User: The site on this Chryseobacterium protein, Activator of Hsp90 ATPase homolog 1-like protein, is mostly beta strand, with greasy side chains lying among lysines and acidic residues. How does a nanobody accommodate both kinds of chemistry?

The target sequence is: METIKSEVMLLAPLKRVWDCFADPKHISKWFFATHSYKVPKAVNDLREGGKFNYTMEAKDGSFGYQFSGTIQELRDLEKILSRLDDGRSVEFHFVKIDDGTTKFTMLFEPETKNTRETQKRFWDVVLNNFEKYVEKQK

The starting nanobody is: QWQLVESGGGLVQAGGSLRLSCTASGFTFSYFTMGWYRQTAGNEREWVAFILQGGDVKYADSVKGRFTISRDNAKNTVYLQMNSLKPEDTAVYYCAAEGLTSDELSWGQGTPVTVSS

The two are predicted to dock like this:
Amino acid sequence: METIKSEVMLLAPLKRVWDCFADPKHISKWFFATHSYKVPKAVNDLREGGKFNYTMEAKDGSFGYQFSGTIQELRDLEKILSRLDDGRSVEFHFVKIDDGTTKFTMLFEPETKNTRETQKRFWDVVLNNFEKYVEKQK
Amino acid sequence: QWQLVESGGGLVQAGGSLRLSCTASGFTFSYFTMGWYRQTAGNEREWVAFILQGGDVKYADSVKGRFTISRDNAKNTVYLQMNSLKPEDTAVYYCAAEGLTSDELSWGQGTPVTVSS
């Protein structure tokens, strides 16, 4: 089963991208947080063996989603490899392009309840929200 | 063996246009973020434009509105359309394939572009 890749090029320094990605204070603001949705829970124990749990809910109650698992490998400012609670793998990669530009890539095993296109579209939206959020910081 | 081959460089007068091409072989082209960098004598290479796997594009401020990057996955080719060229655009232009880490960056041999006033 081929993995799905979602990526963005952020006009932001590597450290800022990393900090915005990993800090629950930031996660609660970019993880699918739009006019129609809220993020009632964001937990991220940033260490090997640490657990993470991000939730999002439609404000009208029509939809909820949980992104949760355990960090398996952590390389500071470079890579986070995790195992989702359903056993799928997900990787996050951070590449410095220059002092103000970072490439961020999410690579994950697809689940079977939704099409690849639907999953790709969902995470592309999340990453676009992340890009916009990070680029507005400072 | 991975290969990236640039073409389309040359001499052009200021205000003119060039279209650079880069053809890839030896790898699955559609998997990679493709980009163009340029280098002037005595300076480090600087990124100019990227096109992500999904087609989203990014440009350096110095070329926004003048350059357009595109890709044709069926032809394993990335393009850089350069319009309204300025003498400051004179450089050797490099095609790049960007992997997941900095170690997975591959370069072409470069194609020189000279913009005369």

Advisor: Covering nonpolar surface generally helps, while burying a charge without a partner is costly. All structures and shifts in binding here come from computation, not measurement. Each trial is compared with the parent sequence, the best design up to that point. Numbering runs sequentially along each chain, not by an antibody scheme.

User: How does Phe32Lys in CDR1 fare together with Leu100Phe in CDR3?

Advisor: The pair is disfavored by the calculation. Phe32 only grazes target Lys5, whereas Leu100 rests on target His93, Thr105 and Leu107. The variant has no reliable pose, and neither change can be blamed alone.

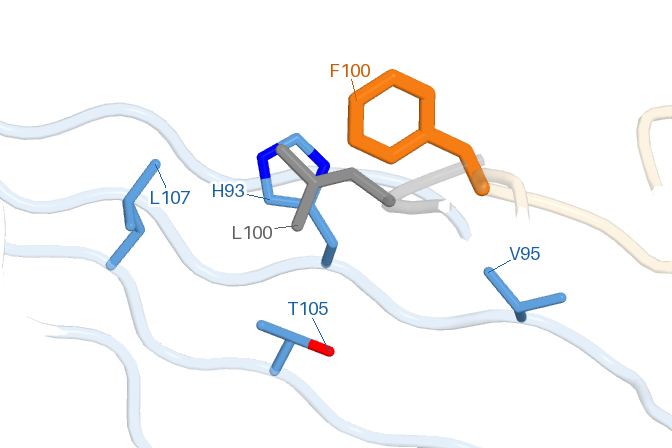
Leu100Phe is overlaid on the parent's pose near target His93, Thr105 and Leu107, with the old side chain gray, the new one orange and target residues blue. Each close-up shows one of several predicted models, with close polar atoms joined by dashes; the text counts only contacts that most of the models share.

User: What about Tyr31Glu in CDR1?

Advisor: The calculation favors it, and it joins the parent sequence. Both residues hydrogen-bond to target Lys5 through the backbone, so the contacts don't explain the gain. An acid near that lysine may add some attraction.

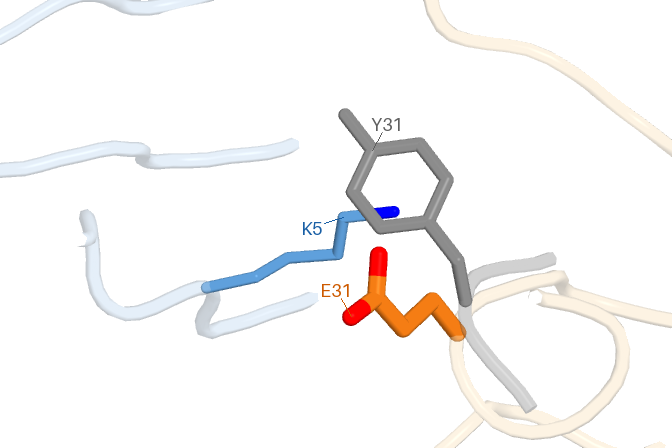
Tyr31Glu is shown beside target Lys5.

User: And Gln53Tyr in CDR2 with Gly99Asn in CDR3?

Advisor: This trial is strongly disfavored. Gln53 lies against target Lys5, and Gly99 makes a backbone hydrogen bond to target Lys103. The variant cannot be placed with confidence. Either the ring or a side chain replacing glycine could crowd the interface.

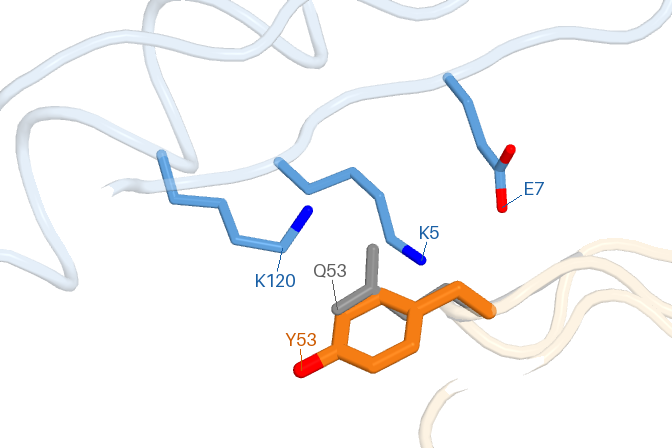
Gln53Tyr appears with target Lys5, Glu7 and Lys120.

User: What does Phe50Trp in CDR2 do?

Advisor: It is heavily disfavored by the calculation. Phe50 sits against the nonpolar target residues Met9 and Ile97. Tryptophan yields no dependable pose, perhaps because its double ring is too large for that space.

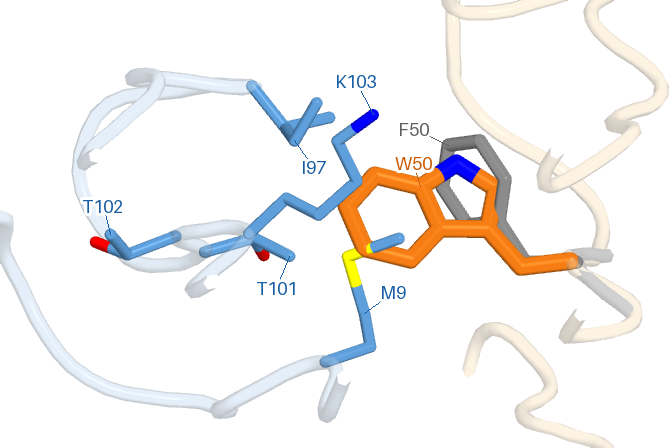
Phe50Trp is laid onto the parent's pose near target Met9, Ile97 and Lys103.

User: How does Leu100Trp compare with the parent sequence?

Advisor: The calculation strongly disfavors it. Leucine's fit against target His93, Thr105 and Leu107 gives way to an uncertain pose. Both trials with an aromatic residue here lose ground, suggesting that the patch suits something smaller.

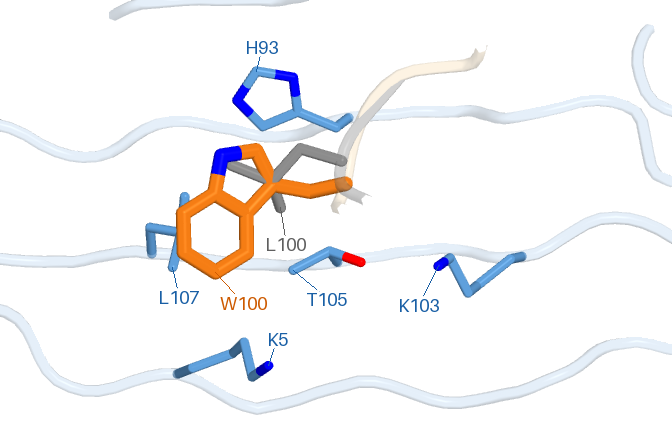
Leu100Trp is drawn with target His93, Thr105 and Leu107.

User: What happens with Thr33His in CDR1?

Advisor: It is disfavored by a wide margin. Thr33 hydrogen-bonds to target Glu7 and leans on target Lys103. No convincing complex emerges with histidine, whose ring may not fit where the small hydroxyl does.

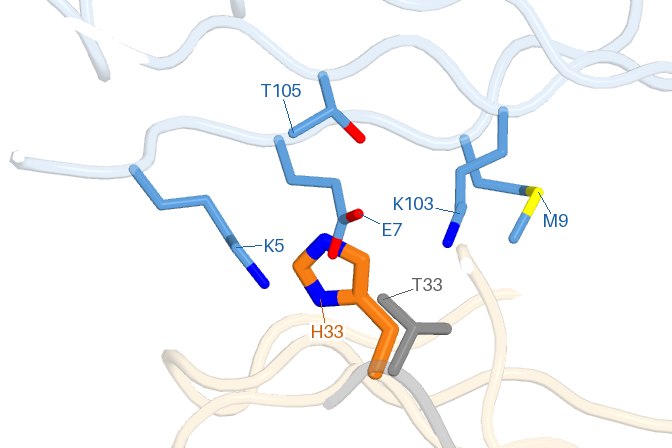
Thr33His is superimposed on the parent's pose by target Glu7, Met9 and Lys103.

User: And Gln53Asn?

Advisor: The calculation sharply disfavors it. Asparagine keeps the amide but is one carbon shorter, which might spoil the contact with target Lys5. With no trustworthy pose, that remains a guess.

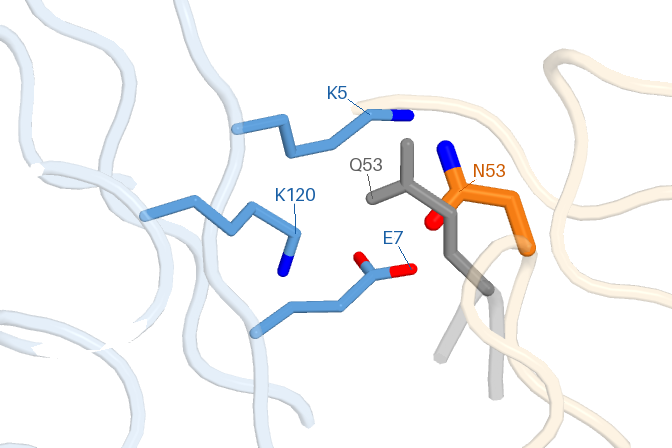
Gln53Asn is shown near target Lys5, Glu7 and Lys120.

User: What comes of Ser102Gly in CDR3?

Advisor: This change is disfavored. Serine and glycine both just brush target Val95, so the contacts offer no explanation. Glycine may leave the loop too flexible.

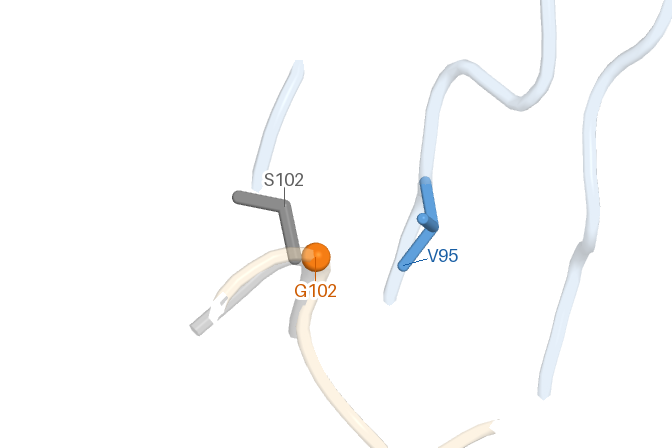
Ser102Gly appears beside target Val95.

User: Suppose Phe50Trp is combined with Leu100Ile?

Advisor: The combination is strongly disfavored. The parent's packing on target Met9 and Ile97, and around target Leu107, has no reliably modelled counterpart. Phe50Trp is already very costly alone, so this says little about isoleucine.

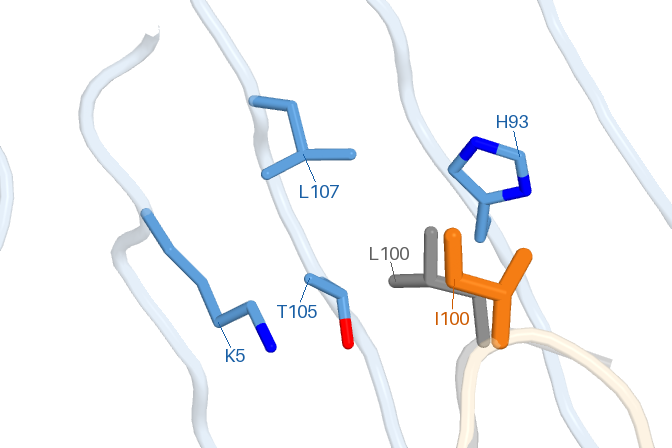
Leu100Ile is overlaid on the parent's pose by target His93, Thr105 and Leu107.

User: How about Thr33Ile?

Advisor: The calculation disfavors it heavily, and no clear pose results. Isoleucine branches like threonine but is larger and has no hydroxyl for target Glu7, which suggests that size, the hydrogen bond or both matter.

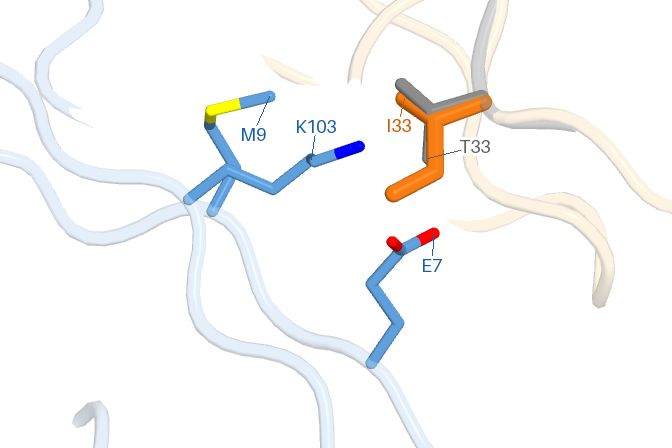
Thr33Ile is set on the parent's pose with target Glu7, Met9 and Lys103.

User: And Thr33Asp alongside Thr101Ser in CDR3?

Advisor: Together they are disfavored. Asp33 forms a salt bridge with target Lys103, but puts a like charge beside target Glu7, where threonine offers a hydrogen bond. Binder Phe50 shifts from target Ile97 to Lys103, and binder Glu98 loses its backbone bond to that lysine. Binder residue 101 skims target Val95 either way. Repulsion is a plausible cause, though the changes aren't separated.

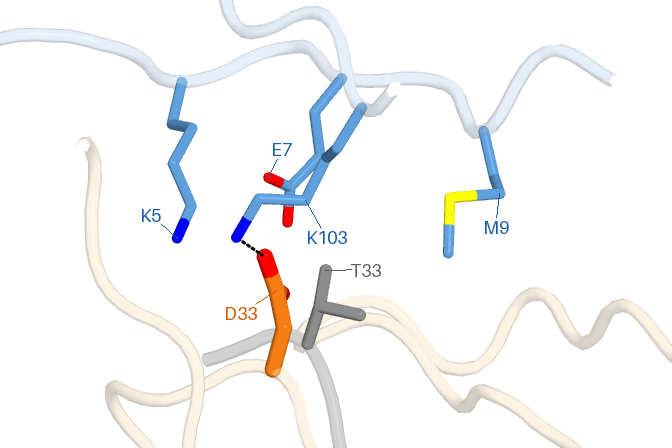
Thr33Asp is drawn among target Lys5, Glu7, Met9 and Lys103.

User: What is the result of Lys58Ser in CDR2?

Advisor: It is strongly disfavored by the calculation. Lys58 touches target Met9 and forms salt bridges with the target's helical Glu131 and Glu135. Serine has neither the reach nor the charge, which probably explains why the variant finds no settled pose.

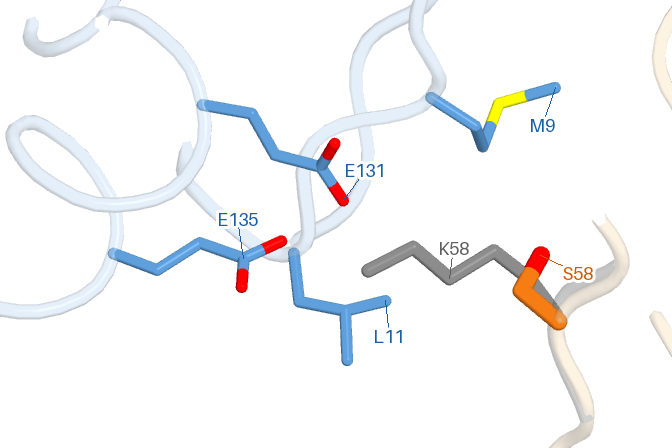
Lys58Ser is laid onto the parent's pose near target Met9, Glu131 and Glu135.

User: What about Phe50Arg?

Advisor: Arginine is greatly disfavored, and its placement is uncertain. A charged group seems a poor substitute for a ring against target Met9 and Ile97.

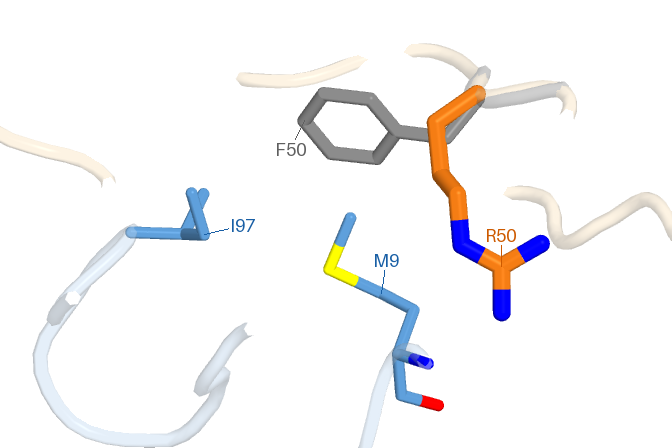
Phe50Arg is superimposed on the parent's pose beside target Met9 and Ile97.

User: How does Glu98Ile in CDR3 turn out?

Advisor: The calculation strongly favors it, so the parent sequence now carries Ile98 as well as Glu31. Isoleucine keeps the backbone bond to target Lys103 and adds packing against that lysine and target Ile97. A branched hydrocarbon likely covers this surface better than an acid does.

Elsewhere, binder Tyr37 reaches target Ile97, and binder Thr33 gains contact with target Met9 and a hydrogen bond to Lys103. Binder Trp47 gives up its contacts with target Ile97, Asp98 and Thr101.

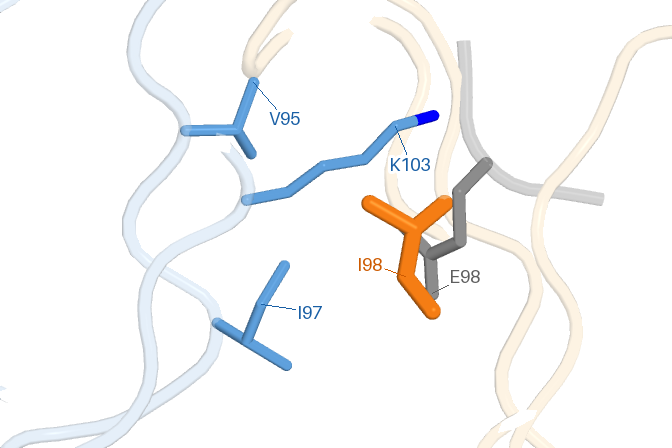
Glu98Ile is shown with target Val95, Ile97 and Lys103.

User: And Lys58Leu with Gly99Glu?

Advisor: That pair is heavily disfavored, with no credible pose. Leucine cannot form the salt bridges to target Glu131 and Glu135, while glutamate may disturb glycine's backbone bond to target Lys103. Either could be responsible.

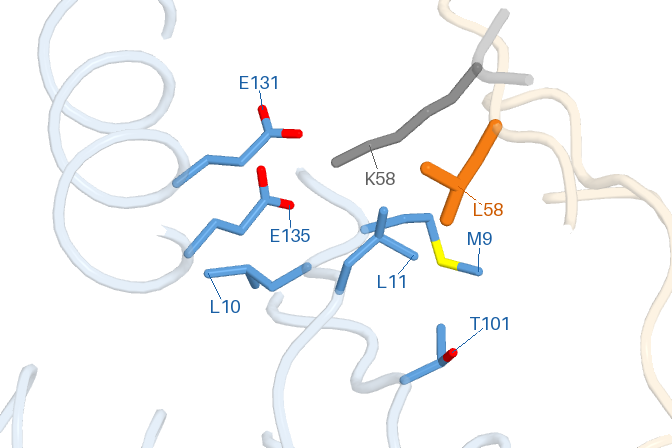
Lys58Leu appears near target Met9, Leu11, Glu131 and Glu135.

User: What does Ser102Met do?

Advisor: The calculation disfavors it strongly. Methionine settles against target Val95, which serine hardly reaches, but the contacts that binder Thr33 and Tyr37 gain with Ile98 disappear. Binder Trp47 returns to target Ile97 and Asp98, and binder Glu31 regains a backbone bond to target Lys5. The local gain may come at the price of a poorer overall fit.

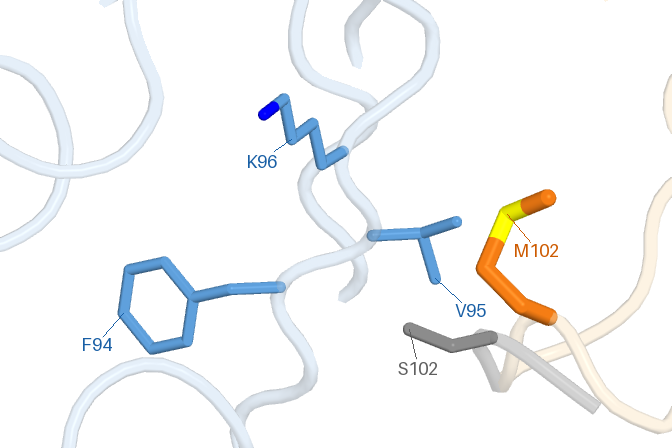
Ser102Met is drawn beside target Phe94, Val95 and Lys96.

User: How do Gln53Thr and Val57Thr, both in CDR2, fare?

Advisor: They are favored by the calculation, and both enter the parent sequence. Gln53 touches and hydrogen-bonds to target Lys5. Thr53 trades those contacts for packing and another hydrogen bond on target Glu7, keeping the backbone bond there. Binder residue 57 has no lasting target contact in either form, so Thr53 is the likelier contributor, though no variant isolates it.

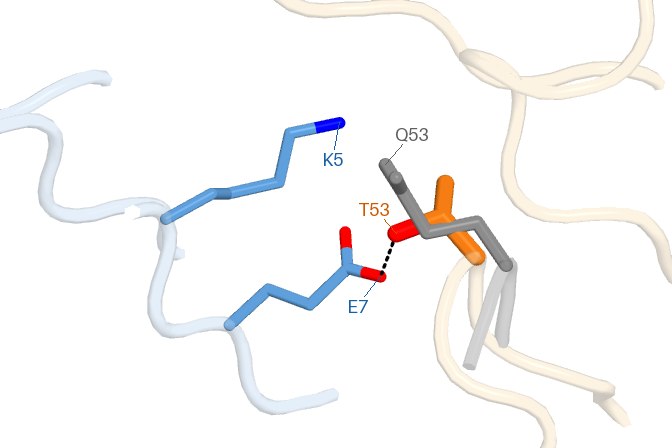
Gln53Thr is shown with target Lys5 and Glu7.

User: Which design ranks highest overall?

Advisor: The one carrying Tyr31Glu, Gln53Thr, Val57Thr and Glu98Ile. It is strongly favored over the start, and its interface is confidently predicted.

Its sequence is: QWQLVESGGGLVQAGGSLRLSCTASGFTFSEFTMGWYRQTAGNEREWVAFILTGGDTKYADSVKGRFTISRDNAKNTVYLQMNSLKPEDTAVYYCAAIGLTSDELSWGQGTPVTVSS

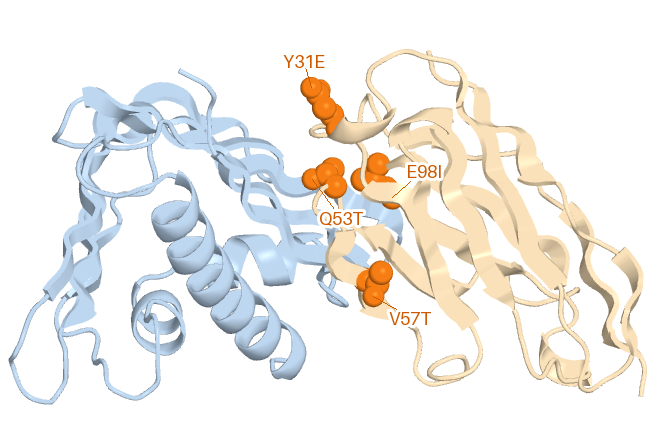
The whole complex shows the target in pale blue and the binder in pale orange, with side chains that differ from the start as orange spheres.

User: So what does this target want from a binder?

Advisor: The predictions favor nonpolar side chains of the right size over the strands: Ile98 on target Ile97 and Lys103, Phe50 and Leu52 on target Met9, and Leu100 on target His93, Thr105 and Leu107. The binder's framework adds Tyr37 on target Ile97 and Trp47 on target Leu11.

They also favor partners for the target's charges: small hydroxyl residues at binder positions 33 and 53 for target Glu7, Lys58 for target Glu131 and Glu135, and backbone bonds from Ile98 and Gly99 to target Lys103. Glutamate is preferred to tyrosine at binder position 31.

On the binder, they argue against tryptophan at 50 or 100, arginine at 50, an acid at 98, asparagine at 53, glycine or methionine at 102, and giving up Thr33 or Lys58.